# Mutating a minibinder against a glyoxalase superfamily protein

The target is a glyoxalase superfamily protein from Pseudomonas veronii.

Target sequence: MTTIETLKSQAKRLRTHLSANNIPLSHSQTLEAVAVMHGHRDWNTVSAMSKVAALQQEREPLMVYVTPDTSADELRGDVENLLRRAPMVIRFRLDTRITFEQARFARSVATEVEHVGVKVEFDSPL

Starting minibinder: REYYYRKAGLDKKDAAEFERLVDALFKDASEENMKAFEAFADRVEKKGGNKNYLFTDYAMGIS

Predicted complex (target, then binder):
Amino acid sequence: MTTIETLKSQAKRLRTHLSANNIPLSHSQTLEAVAVMHGHRDWNTVSAMSKVAALQQEREPLMVYVTPDTSADELRGDVENLLRRAPMVIRFRLDTRITFEQARFARSVATEVEHVGVKVEFDSPL
Amino acid sequence: REYYYRKAGLDKKDAAEFERLVDALFKDASEENMKAFEAFADRVEKKGGNKNYLFTDYAMGIS
């Protein structure tokens, strides 16, 4: 569980120590050394992996769909189940064929989610 | 946003009316405000727009 911020902190401490002992490395050189110590090819690999991991962690199964077949009870139940996971964000996907009544359900539930401090995001309906 | 307004077929005047109606619904979801929004959506559809995109835009709360 070594995050990119942990690696940056290690590089900073390493550079400070080496400088104090008259072994000056640039910031870039120190980052590369820390990357290799952790088994990565280079710092660019660490940075790319960190961006991919960040994108993946927030997206996994925190989405709720609203379709013409979705009842209000189903929507509330789905959202309540997601809220039990203590999420930072819940994503809604709205079918472009929903009725005005269904749009009202979705808006109401989204407002309830926001009121408990969870961010609501909407995917583009395609 | 502009993407959703274009898909619904709104001109500039109708886009301003849509924003006013959505603001009113967010402040007070009364029967009168709901009927006004539905009537507006019907007018857009008669002009060749797609009223379902108005419903999704409203649900998203885009301002």

Every structure and binding outcome here comes from computer prediction rather than measurement.

## Round 1: M60F

M60F changes a methionine in binder helix 4 that rests against target F122 and P125. Predicted affinity falls, and the starting design remains the parent sequence. The mutant cannot be placed reliably on the target, perhaps because a rigid ring fits poorly where a flexible chain did.

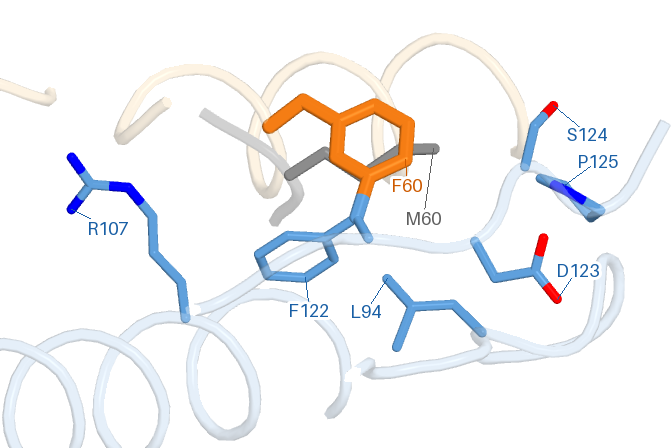
M60F near target F122 and P125, with the old side chain gray, the new one orange and target residues blue. These views use one predicted model apiece and draw its polar contacts as dashes; the discussion ignores those that don't recur across predictions.

## Round 2: M34R

Binder M34, in helix 3, touches target F100 and R104 and is mutated to arginine. Predicted affinity holds steady, so the mutation is not kept. Arginine preserves both contacts, probably through its long hydrocarbon stem, but brings a positive charge close to that of R104.

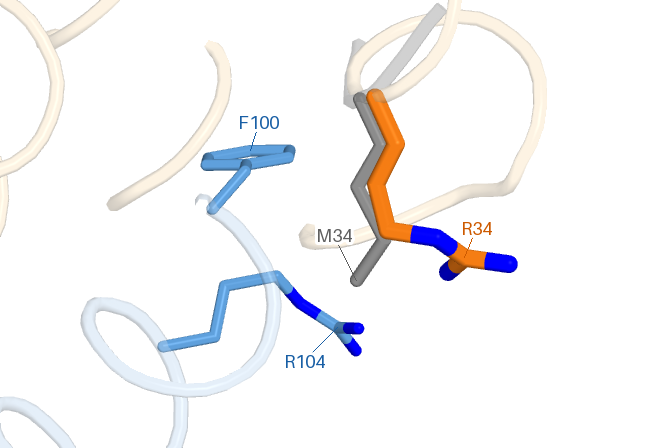
M34R beside target F100 and R104.

## Round 3: F37L and Y58F

F37L shrinks a helix 3 residue touching target F100, while Y58F removes the hydroxyl from a helix 4 ring lying against target F100, A103, R104 and R107. The predicted effect is negative, and both are discarded. The binding geometry becomes uncertain, and this round cannot separate the two mutations.

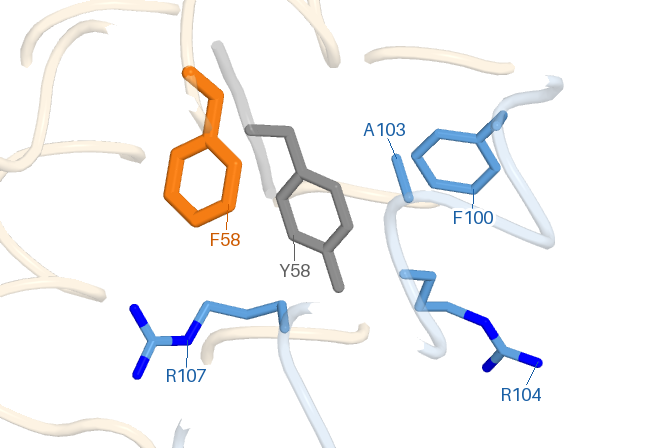
Y58F with target F100, A103, R104 and R107.

## Round 4: T56I

T56I replaces a helix 4 threonine that contacts target L94 and I98. Predicted affinity rises, making this the new parent sequence. The isoleucine meets target T96 and I98. It keeps threonine's branched shape but has no hydroxyl, which likely suits this largely nonpolar patch.

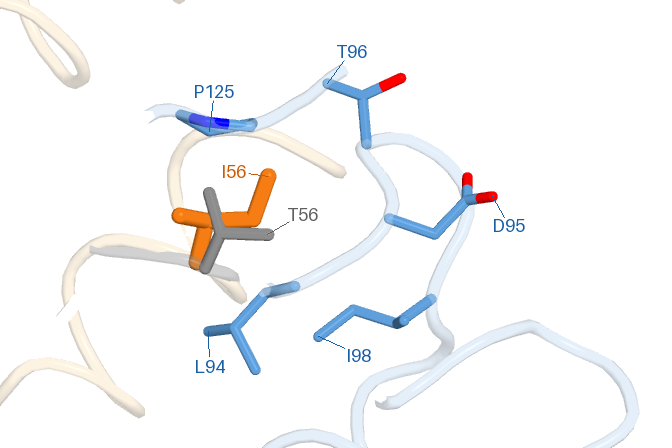
T56I among target L94, T96 and I98.

## Round 5: Y58H

Y58H puts histidine in place of the binder tyrosine spanning target F100, A103, R104 and R107. Predicted affinity is lower, and tyrosine stays. No dependable complex emerges; a smaller, more polar ring may cover this stretch of target helix less well.

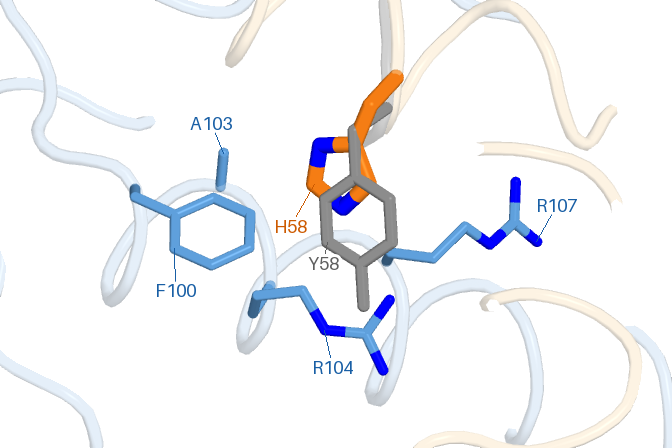
Y58H facing target F100, A103, R104 and R107.

## Round 6: M34I

Binder M34, against target F100 and R104, now becomes isoleucine. The predicted effect is positive, and M34I joins the parent sequence. Its partners are unchanged, so the contacts alone do not explain the gain, though a less flexible side chain may give up less freedom on binding.

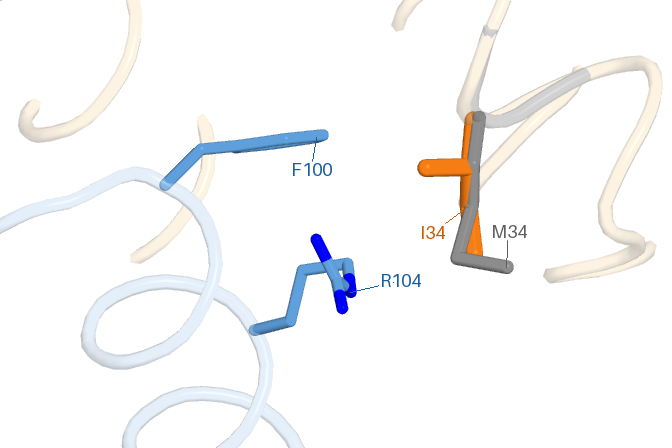
M34I next to target F100 and R104.

## Round 7: F55M

F55M exchanges a helix 4 ring, which leans on target T99 and F100, for a flexible chain. Predicted affinity falls sharply, so F55 is retained. The model no longer settles on a trustworthy arrangement. Methionine is also hydrophobic, suggesting that the ring's broad, flat shape matters here.

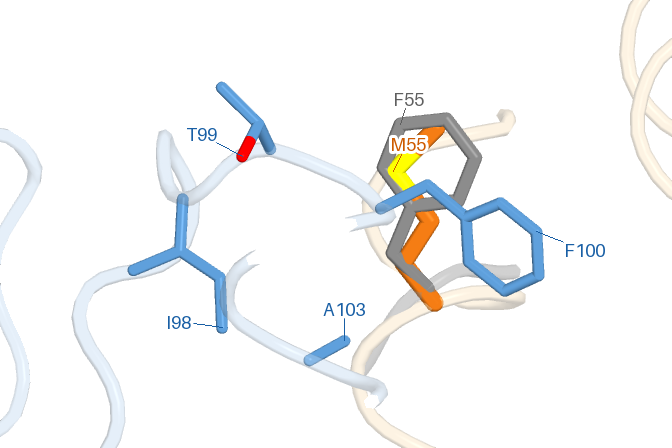
F55M near target T99 and F100.

## Round 8: M60V

In the current parent sequence, M60 touches only target F122, and M60V shortens it. Predicted affinity is essentially unchanged, and methionine stays. Valine still reaches F122, and its backbone hydrogen-bonds to target R107 without evident benefit.

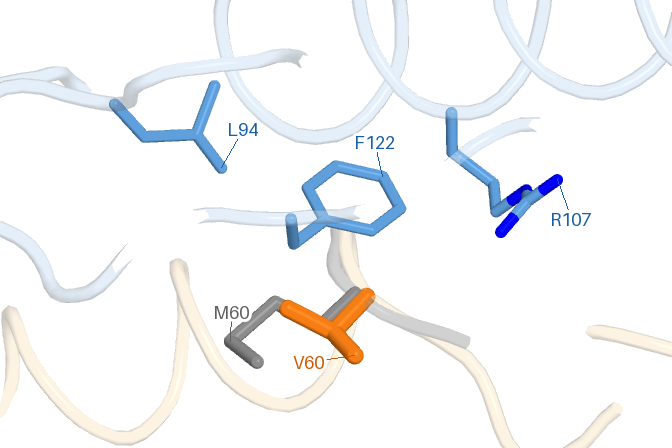
M60V with target R107 and F122.

## Round 9: M60A

M60A trims the same binder residue, next to target F122, to a methyl group. The predicted effect is neutral, leaving the parent sequence as it was. Even alanine maintains the contact, so methionine's length appears to contribute little.

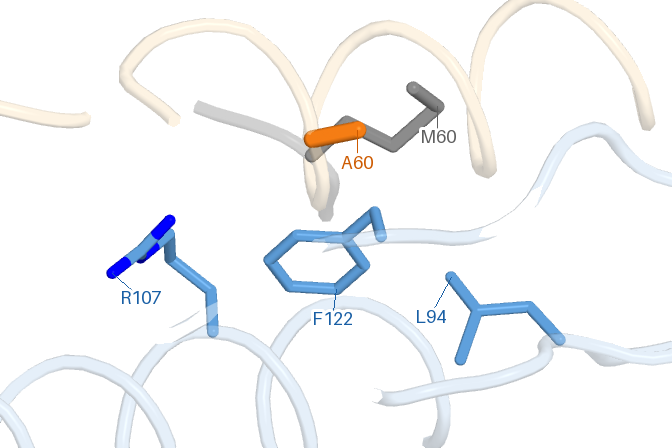
M60A beside target F122.

## Round 10: Y58T

Y58T substitutes threonine for the binder ring that covers target F100, A103, R104 and R107. Predicted affinity is much lower, and the mutation is dropped. The binder's placement is unreliable. A loss greater than with histidine is consistent with a need for a large aromatic surface.

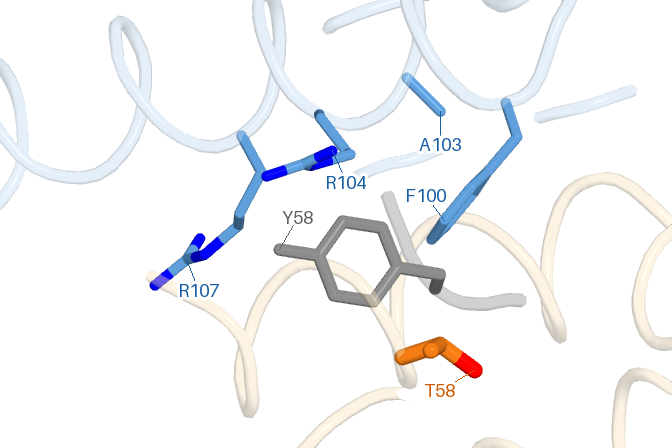
Y58T opposite target F100, A103, R104 and R107.

## Round 11: L25F and F55E

L25F enlarges a helix 2 residue touching target F100, and F55E puts an acid in place of the ring against target T99 and F100. The predicted effect is strongly negative; neither is carried forward. No credible pose remains. Given round 7, losing F55 could be enough, but L25F may also contribute.

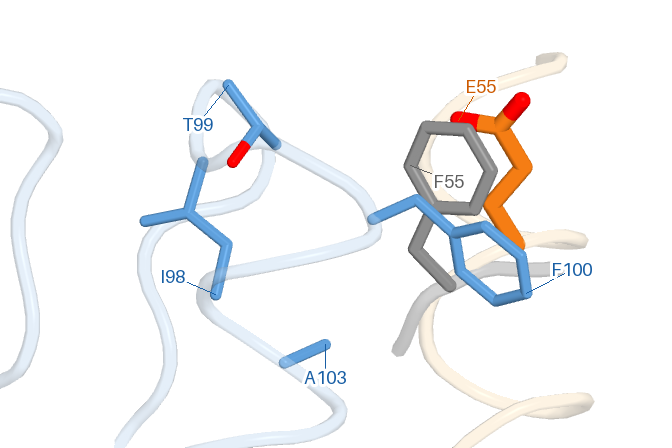
F55E alongside target T99 and F100.

## Round 12: A59N

Binder A59, in helix 4, sits against target A103, and its backbone hydrogen-bonds to target R107. With A59N, predicted affinity falls steeply, so alanine stays. The complex is too uncertain to interpret, but the two helices probably lie too close for a larger, polar side chain.

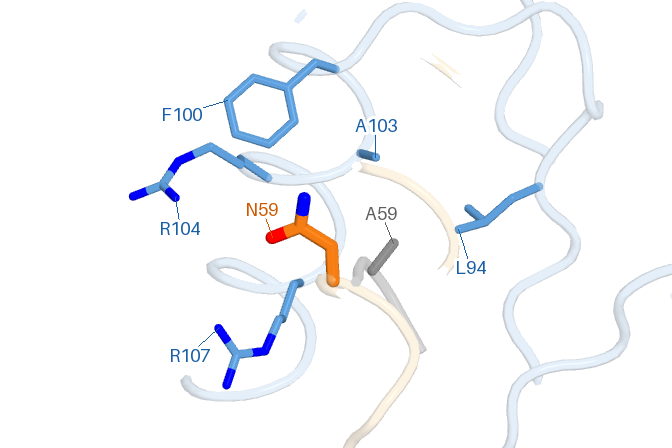
A59N near target A103 and R107.

## Round 13: I34W and A59W

Tryptophan replaces both binder I34, which touches target F100 and R104, and binder A59, which meets target A103 and R107. Predicted affinity is far lower, and the pair is rejected. The docking is again doubtful. Crowding at position 59 would agree with round 12, although neither tryptophan is tested alone.

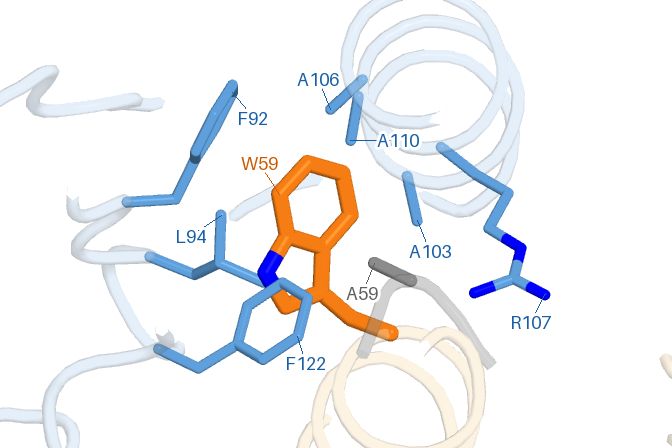
A59W surrounded by target residues including A103 and R107.

## Round 14: L25V and I34R

L25V shortens a binder contact with target F100, while I34R adds charge to the residue against target F100 and R104. Predicted affinity stays about level, and the parent sequence stands. V25 still touches F100, whereas R34 contacts only the like-charged R104. The backbone of binder M60 gains a hydrogen bond to target R107, so gains and losses may cancel.

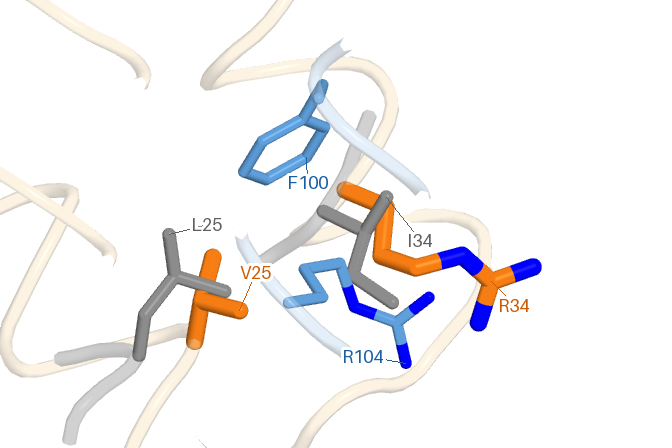
I34R and L25V with target F100 and R104.

## Round 15: F37W

F37W enlarges the helix 3 ring that rests on target F100. The predicted effect is heavily negative, and phenylalanine is kept. The binder has no well-defined position, possibly because the double ring overfills the space around F100.

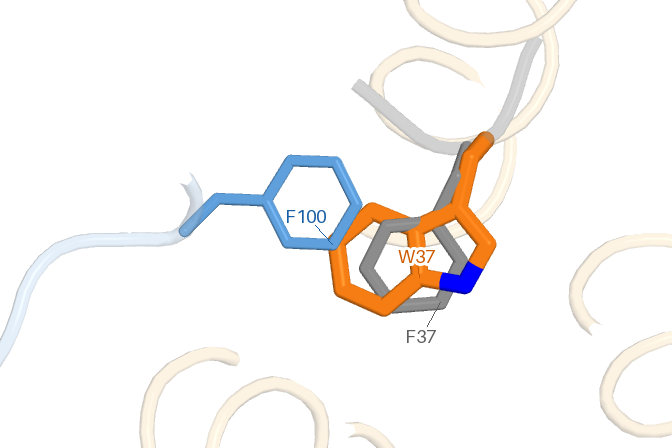
F37W beside target F100.

## Round 16: F26Y and Y58F

F26Y adds a hydroxyl to a helix 2 ring that has no consistent target contact in the parent sequence. Y58F removes one from the ring against target F100, A103, R104 and R107. Predicted affinity is higher, and both are adopted.

Y26 lies against target R107, and F58 keeps all its partners, while binder I56 loses a contact with target P125. Aromatic rings often pair well with arginine, but neither mutation can be credited alone. Y58F is evidently tolerated here, which casts suspicion on F37L in round 3.

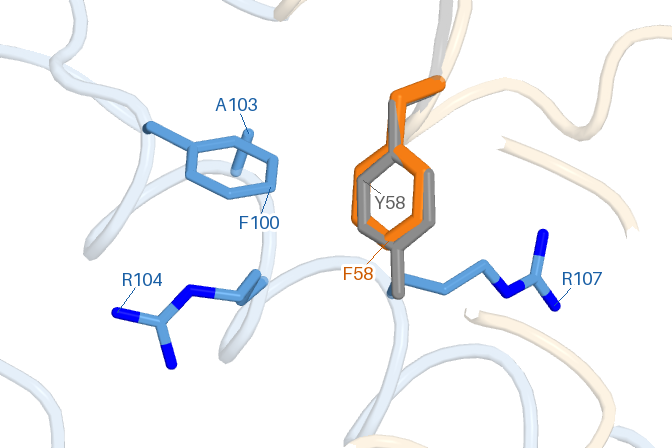
Y58F against target F100, A103, R104 and R107.

## Round 17: D57Y

D57Y replaces a helix 4 aspartate that makes no lasting contact with the target. Predicted affinity rises, and the parent sequence takes on the tyrosine. Binder Y57 and Y53 both now touch target L126, while binder Y4 loses target P125. Covering this leucine with aromatic rings plausibly adds hydrophobic contact.

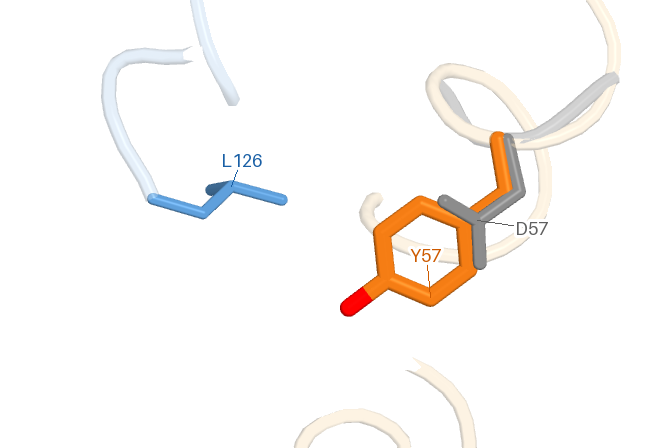
D57Y next to target L126.

## Round 18: R1S and Y4H

R1S changes the binder's first residue, which has no stable target contact, and Y4H changes a helix 1 residue that only grazes target S124. The predicted effect is positive, and both are kept.

H4 hydrogen-bonds to the backbone of target L126, while S1 remains out of contact. Binder I56 also gains target L126, and binder M60 gains target S124. A closer hold on the end of the target chain may explain the gain, though the mutations are not tested separately.

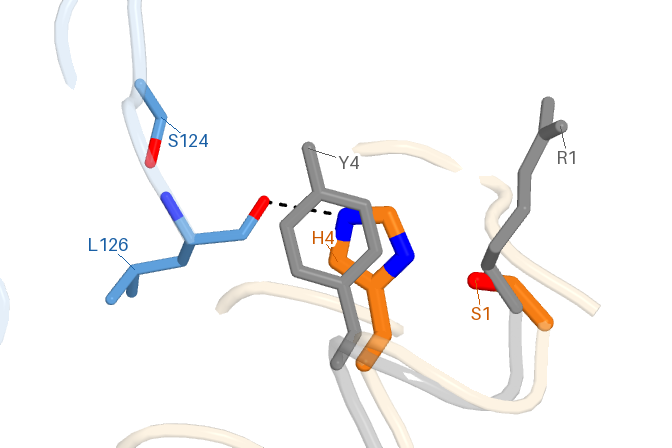
Y4H and R1S, shown with target S124 and L126.

## What the predictions favor

The best design is the product of round 18, carrying R1S, Y4H, F26Y, M34I, T56I, D57Y and Y58F. Its interface is modelled with confidence, and its predicted affinity is far higher than at the start.

Final sequence: SEYHYRKAGLDKKDAAEFERLVDALYKDASEENIKAFEAFADRVEKKGGNKNYLFIYFAMGIS

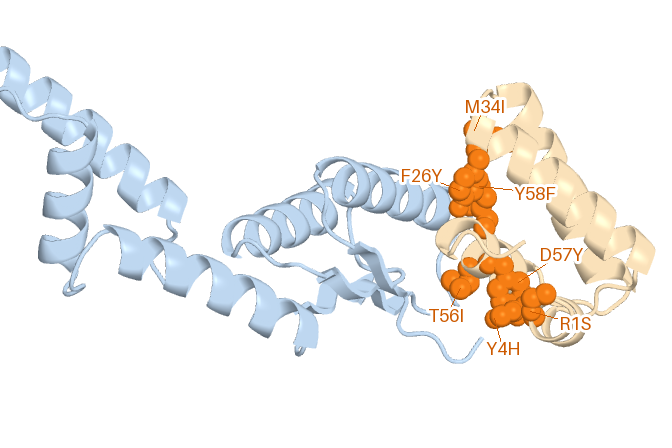
The final complex, with the target pale blue, the binder pale orange and side chains that differ from the start as orange spheres.

The predictions favor a close, mostly nonpolar fit around target F100, supplied by binder I34, F37, E38, F55 and F58. They prefer phenylalanine at binder positions 37 and 55, a six-membered aromatic ring at 58, and isoleucine over methionine at 34. Binder position 59 is best left as alanine, close to target A103 and with its backbone bonded to target R107, which binder Y26 also touches.

Along the target's loops, they favor isoleucine at binder position 56, against target L94, T96, I98 and L126, and tyrosine at 57, joining binder Y53 on L126. Binder N52 and H4 supply hydrogen bonds to the backbones of target I98 and L126, respectively.

Binder position 60 accepts methionine or smaller nonpolar residues, but phenylalanine lowers predicted affinity. The other changes to avoid are tryptophan at 37, loss of the ring at 55, smaller polar residues at 58 and added bulk at 59.